Reshaping a minibinder against a bacterial GTP pyrophosphokinase

The starting design is a 64-residue minibinder with three helices, and it has no reliably modeled position on its target, a bacterial GTP pyrophosphokinase. All structures and binding effects here are computed, and none has been tested by experiment.

Target sequence: MGKSLEKQLEQAIKLASIKHYGQKDKANKPYIFHLLHVMNNLDDLNAKIVGVLHDILEDTDITRNDLLNYGFSEEIVIAVEILTKPKNQKYMDYIENIKSNTIARKVKLIDLKHNIDLTRLSEISDKDLKRNIKYLEAYKRLNKY

Starting design: MKKRKKLSIEELESEDWVFEFLDEFASELAKFYLESGGNEKAFEEKYYEKYEEIEEKVNKLLKR

Predicted complex (target, then binder):
Amino acid sequence: MGKSLEKQLEQAIKLASIKHYGQKDKANKPYIFHLLHVMNNLDDLNAKIVGVLHDILEDTDITRNDLLNYGFSEEIVIAVEILTKPKNQKYMDYIENIKSNTIARKVKLIDLKHNIDLTRLSEISDKDLKRNIKYLEAYKRLNKY
Amino acid sequence: MKKRKKLSIEELESEDWVFEFLDEFASELAKFYLESGGNEKAFEEKYYEKYEEIEEKVNKLLKR
Repeated sequence: MGKSLEKQLEQAIKLASIKHYGQKDKANKPYIFHLLHVMNNLDDLNAKIVGVLHDILEDTDITRNDLLNYGFSEEIVIAVEILTKPKNQKYMDYIENIKSNTIARKVKLIDLKHNIDLTRLSEISDKDLKRNIKYLEAYKRLNKY
Repeated sequence: MKKRKKLSIEELESEDWVFEFLDEFASELAKFYLESGGNEKAFEEKYYEKYEEIEEKVNKLLKR
């Protein structure tokens, strides 16, 4: 059986801190700070755990089997997988697929809201503005339901 | 706003004790964050405090 949700949350923060060590966000801050911000803006333990882990399959060498071996529930692992965009999938198709999972949708909405906040950047480029337009569209699609 | 690259921790994991030290570091941070009620500013301060400590230990052991 899996670990309690409280133990899984502690393990998620621990694992993310290790595996994202040395990674920076576009504001040049340790990536773990973004993950904890997403987690802190969610209300339930399953969503918090997924929020912390939401980029771990994409940005680290961790696999779904590794997550199961660390004691994360299948429900959590499925949500993290859904939040991981396949390389060949179009971004808006990935966003549409997220709608199918309540936890993944909640996490992605907070993730997008944090990423849309241009006040976090010291300088704002045209590339940042174009990316923001894409994220706003994704937010609108997910926020419909 | 995601960093583009894999983290460099794999470069440090050549030694089992380095991973165990990072594991203890991460465990302390996770407990601290949860006990603080999710205080992001306090976590950031604790993270940088521990980060300096871990860099010092890693540099000692990897300088051969």

Each mutant is made from, and compared with, the working design, meaning the best so far.

Mutant 1. Lysine in place of Met1, at the binder's N-terminus, is predicted to be harmless but no help. Neither version settles convincingly on the target, and the starting design stays.

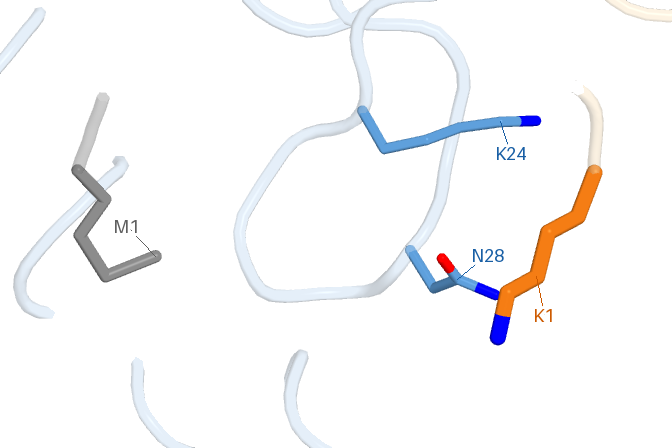
Lysine in place of Met1 near target Lys24 and Asn28, with the binders overlaid, the old side chain gray, the new one orange and target residues blue. In every panel, a dashed line is a polar contact in that particular model; only those that persist from model to model count as bonds in the text.

Mutant 2. With arginine in place of Tyr33 in helix 2 and tryptophan in place of Phe43 in helix 3, predicted affinity falls. Placement is uncertain before and after, so contacts cannot say which substitution is responsible. Both are dropped.

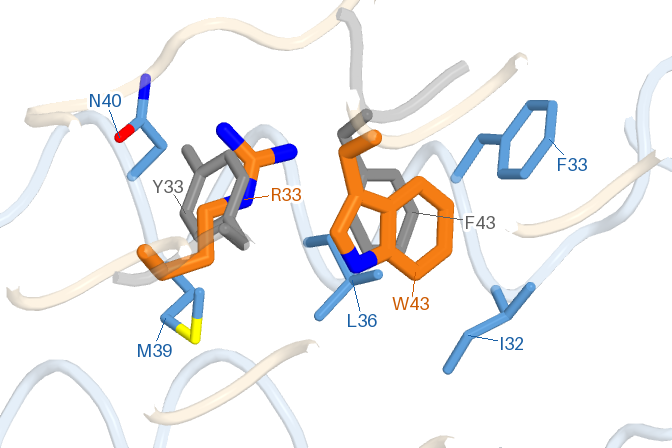
Arginine in place of Tyr33 and tryptophan in place of Phe43, overlaid near target Ile32, Phe33, Leu36, Met39 and Asn40.

Mutant 3. Aspartate in place of Phe19, in helix 2, leaves predicted affinity about level. Trading a ring for a negative charge brings no defined binding mode, and phenylalanine stays.

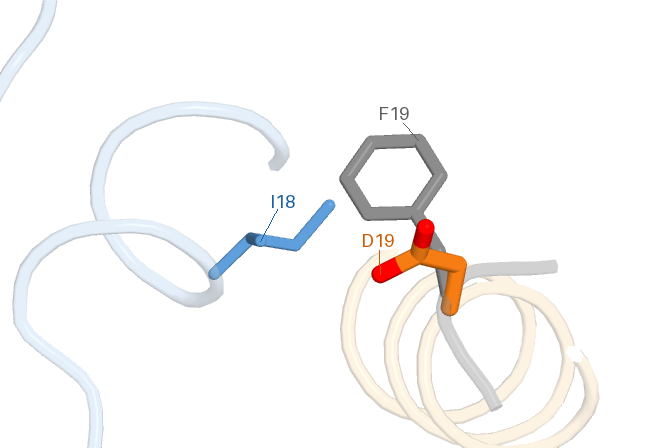
Aspartate in place of Phe19, beside target Ile18.

Mutant 4. Phenylalanine in place of Ser27 and lysine in place of Leu34, both in helix 2, give a poorer predicted binder. The pair adds bulk at one site and charge at the other, but with no dependable interface the cause is unclear. Neither is kept.

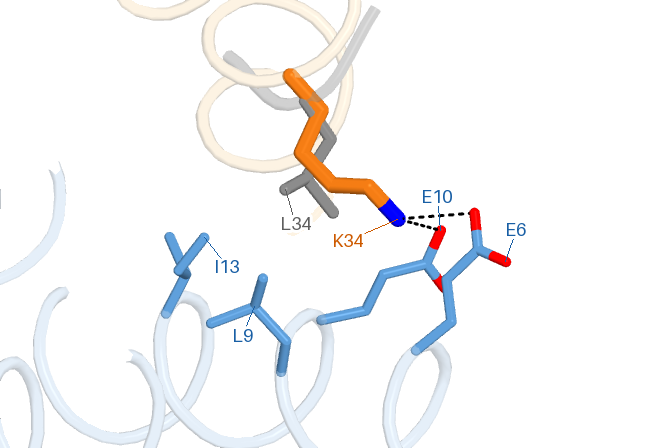
Lysine in place of Leu34, with target Glu6, Leu9, Glu10 and Ile13.

Mutant 5. Leucine in place of Tyr48, in helix 3, is predicted to be neutral. The leucine rests against target Pro30 and Phe33, a reasonable nonpolar match, whereas the tyrosine version could not be placed reliably. Without an overall gain, tyrosine stays.

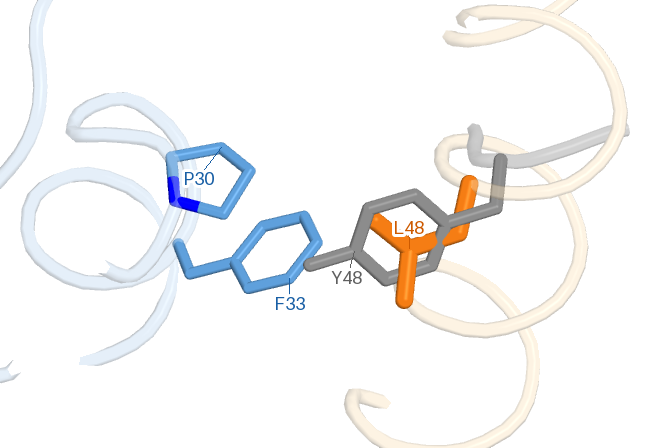
Leucine in place of Tyr48, with target Pro30 and Phe33.

Mutant 6. Glutamate in place of Leu7, in helix 1, makes little difference to predicted affinity. The binder's position remains unresolved, and the added charge is not retained.

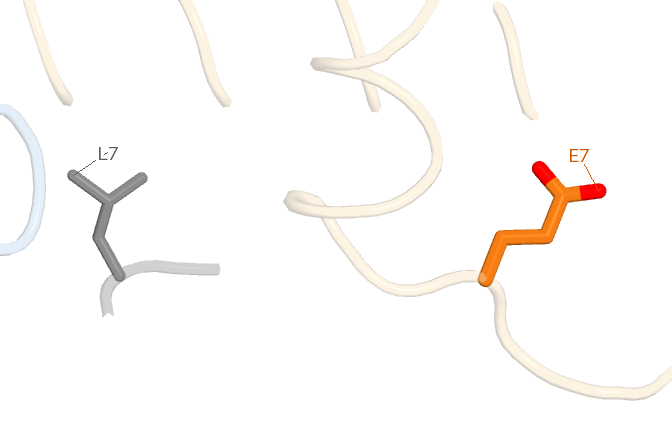
Glutamate in place of Leu7, overlaid, with no target residue near enough to draw.

Mutant 7. With leucine in place of Lys3, also in helix 1, predicted affinity hardly moves. The new nonpolar side chain finds no lasting partner on the target and is set aside.

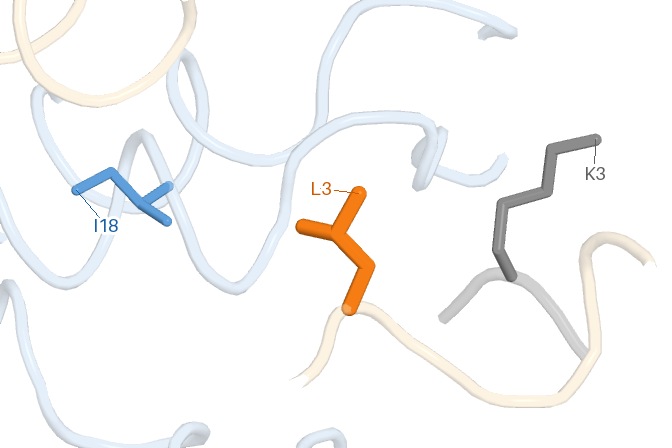
Leucine in place of Lys3, overlaid near target Ile18.

Mutant 8. Serine in place of Ile54, in helix 3, is predicted to be harmless. The smaller, polar side chain leaves the docking just as uncertain, so isoleucine remains.

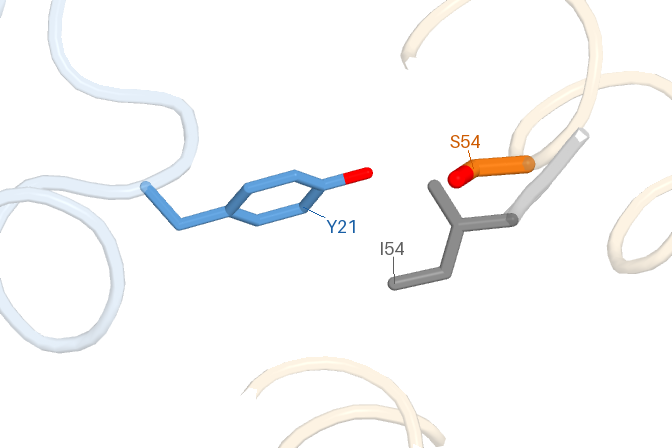
Serine in place of Ile54, near target Tyr21.

Mutant 9. Aspartate in place of Ala30, in helix 2, is predicted to be harmful. No trustworthy contacts explain this, though aspartate favors helices less than alanine does and is costly to bury. The starting design is still the working design.

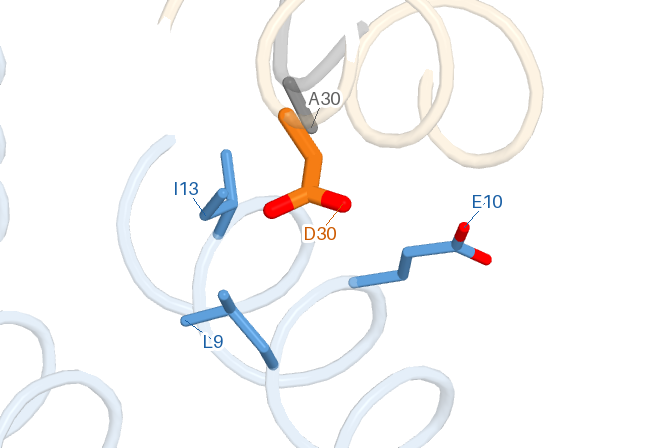
Aspartate in place of Ala30, with target Leu9, Glu10 and Ile13.

Mutant 10. Methionine in place of Gly38, in the loop between helices 2 and 3, gives a better predicted binder. The design now has a credible position, with the methionine lying against target Met39 and Lys48. Glycine has no side chain to offer, so the flexible, nonpolar one may provide a missing foothold. This becomes the working design.

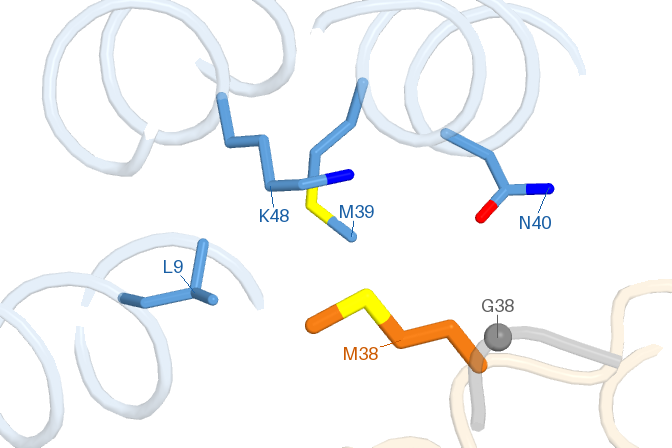
Methionine in place of Gly38, with target Leu9, Met39, Asn40 and Lys48.

Mutant 11. With serine in place of Tyr51, in helix 3, predicted affinity rises. Both side chains touch target Tyr21, but binder Phe25 and Tyr47 now reach that ring too. Removing bulk probably lets these neighbors close around it. The serine is carried forward.

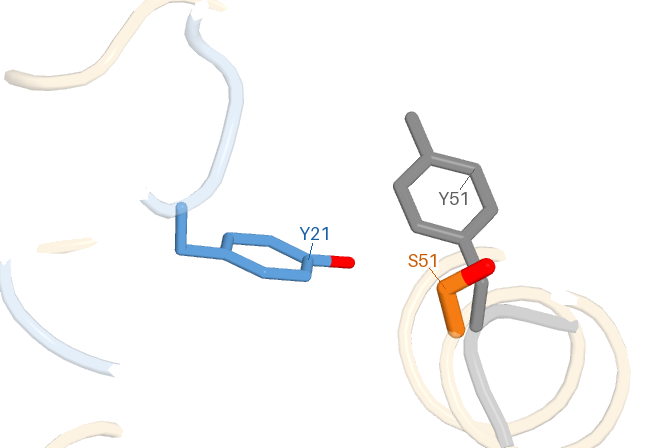
Serine in place of Tyr51, beside target Tyr21.

Mutant 12. Arginine in place of Leu34, in helix 2, is predicted to be very harmful. Leucine nestles against target Leu9, Glu10 and Ile13. Arginine exchanges that packing for a salt bridge to target Glu10, and binder Met38 loses touch with target Met39. The charge pair apparently cannot repay the lost nonpolar contact, a reading that also fits the lysine in mutant 4. Leucine stays.

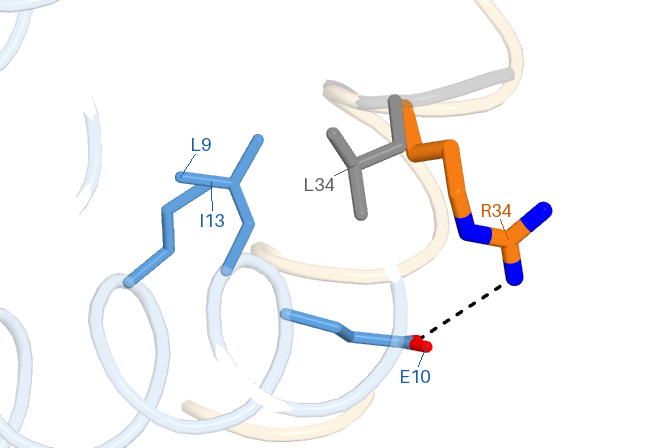
Arginine in place of Leu34, with target Leu9, Glu10 and Ile13.

Mutant 13. Glutamine in place of Glu40 and lysine in place of Glu52, both in helix 3, are together predicted to be helpful. The glutamate at 40 touches and hydrogen-bonds to target His37 and Asn40. Glutamine instead bonds to the backbone of target Phe33 and His37 and leans on target Leu36, perhaps because a neutral amide, able to donate hydrogen bonds, sits more easily there. Position 52 has no persistent target contact either way, and binder Met38 slips off target Met39. Both substitutions are kept, though their shares of the gain cannot be separated.

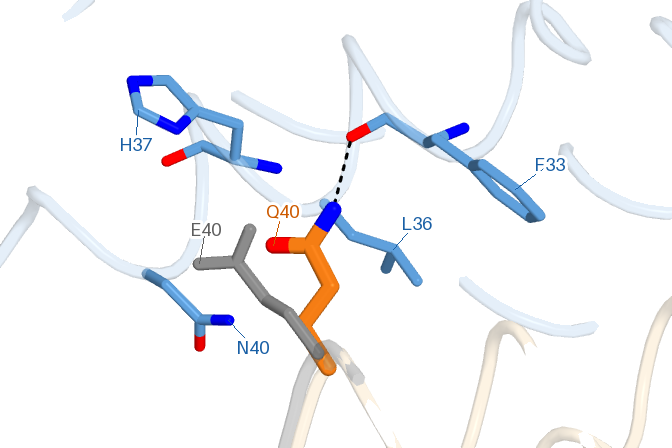
Glutamine in place of Glu40, with target Phe33, Leu36, His37 and Asn40.

Mutant 14. Histidine in place of Met1 leaves predicted affinity essentially unchanged. Neither residue at this terminus holds on to the target, which fits the indifference to lysine earlier. The working design stands.

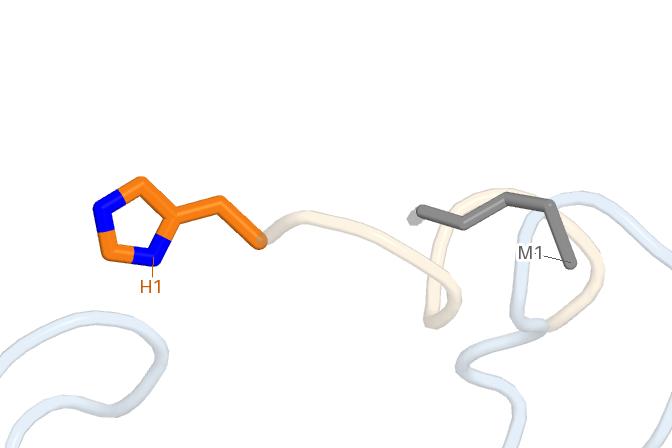
Histidine in place of Met1, overlaid, with no target residue within drawing range.

Mutant 15. Tyrosine in place of Phe43, in helix 3, is predicted to be harmless. Either ring lies against target Ile32, Phe33 and Leu36, so the extra hydroxyl seems tolerated but adds nothing evident. Phenylalanine is retained.

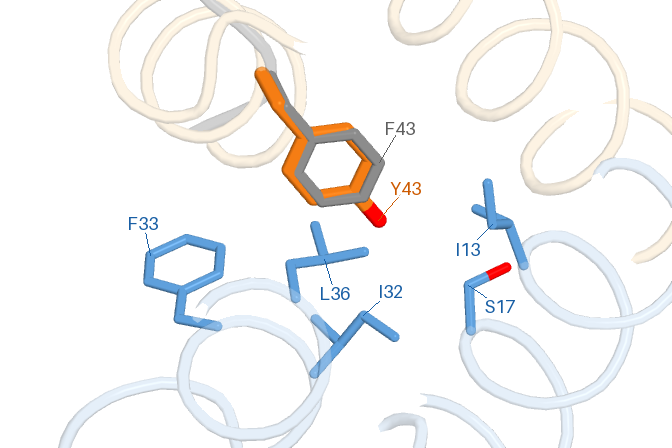
Tyrosine in place of Phe43, with target Ile13, Ser17, Ile32, Phe33 and Leu36.

Mutant 16. Glutamate in place of Asp23 and methionine in place of Phe25, both in helix 2, yield a better predicted binder. Glutamate preserves aspartate's salt bridge to target Lys14, and its longer chain also packs against that lysine and target Ile18. Methionine takes over the phenylalanine's contact with target Tyr21. The added reach at 23 is a plausible explanation, but neither substitution is tested alone. Both enter the working design.

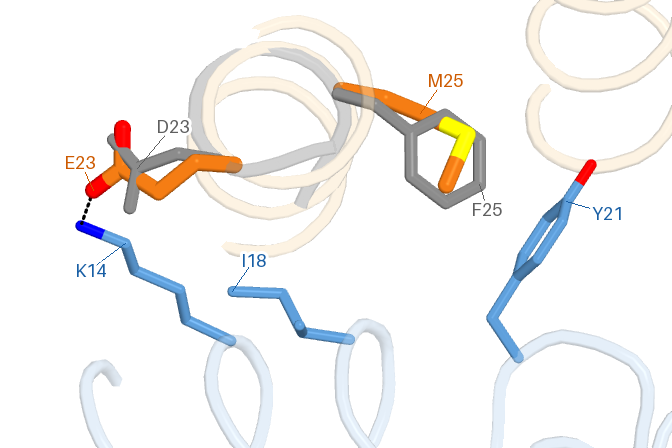
Glutamate in place of Asp23 and methionine in place of Phe25, with target Lys14, Ile18 and Tyr21.

Mutant 17. With methionine in place of Gln40 and asparagine in place of Phe43, both in helix 3, predicted affinity falls sharply. The binder no longer has a dependable position. Methionine cannot reproduce glutamine's hydrogen bonds to the target backbone, and small, polar asparagine is a poor substitute for a ring against target Ile32, Phe33 and Leu36. Either loss could be to blame, and both substitutions are discarded.

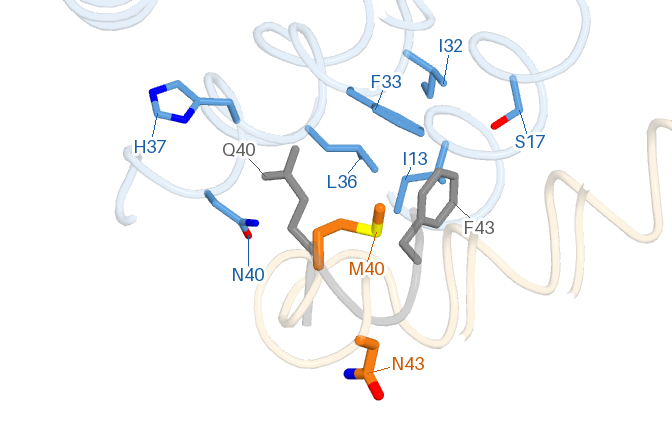
Methionine in place of Gln40 and asparagine in place of Phe43, overlaid near target Ile32, Phe33, Leu36, His37 and Asn40.

Mutant 18. Tyrosine in place of Leu34 in helix 2 and leucine in place of Tyr47 in helix 3 give a much poorer predicted binder. Here too the placement becomes uncertain. Tyrosine may fit badly where leucine meets target Leu9, Glu10 and Ile13, while leucine may be too short to span target Tyr21, Pro30, Ile32 and Phe33 as the ring at 47 does. The two effects cannot be untangled, and neither substitution is kept.

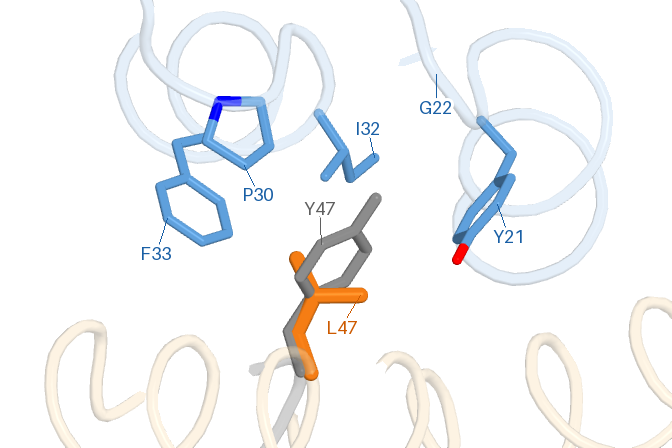
Leucine in place of Tyr47, overlaid near target Tyr21, Gly22, Pro30, Ile32 and Phe33.

The best design overall is mutant 16, which carries Glu23, Met25, Met38, Gln40, Ser51 and Lys52. It is a far better predicted binder than the starting design, and its interface is modeled with confidence.

Final design: MKKRKKLSIEELESEDWVFEFLEEMASELAKFYLESGMNQKAFEEKYYEKSKEIEEKVNKLLKR

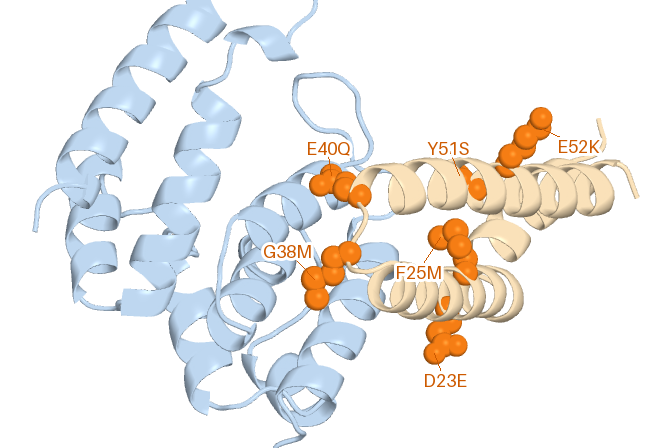
The final complex, with the target pale blue, the binder pale orange and side chains that differ from the start as orange spheres.

The predictions favor a largely nonpolar face built from binder helices 2 and 3 and the loop between them. On helix 2, Leu34 covers target Leu9, Glu10 and Ile13, and small Ala30 sits against target Ile13 and Lys14. Binder Tyr33 lies on target Ile13, Leu36 and Met39 and hydrogen-bonds to target Asn40. In the loop, methionine is preferred to glycine at 38, and it touches target Met39 again in the final model.

On helix 3, the models favor phenylalanine or tyrosine at 43 and retain Tyr47, both against target Ile32 and Phe33. Target Tyr21 seems best served by a small residue at binder position 51: the final serine hydrogen-bonds to it, while binder Leu22, Met25 and Tyr47 pack around it. Two more polar contacts accompany gains made by paired substitutions, binder Glu23 with target Lys14 and binder Gln40 with the target backbone.

The predictions argue against arginine at binder position 34, even with a salt bridge on offer, and against aspartate at 30. Paired substitutions also suggest caution about replacing the binder's Tyr33, Gln40 or Tyr47, or the ring at 43 with a larger or small polar side chain. The substitutions tried at the N-terminus and in helix 1 offer no predicted benefit.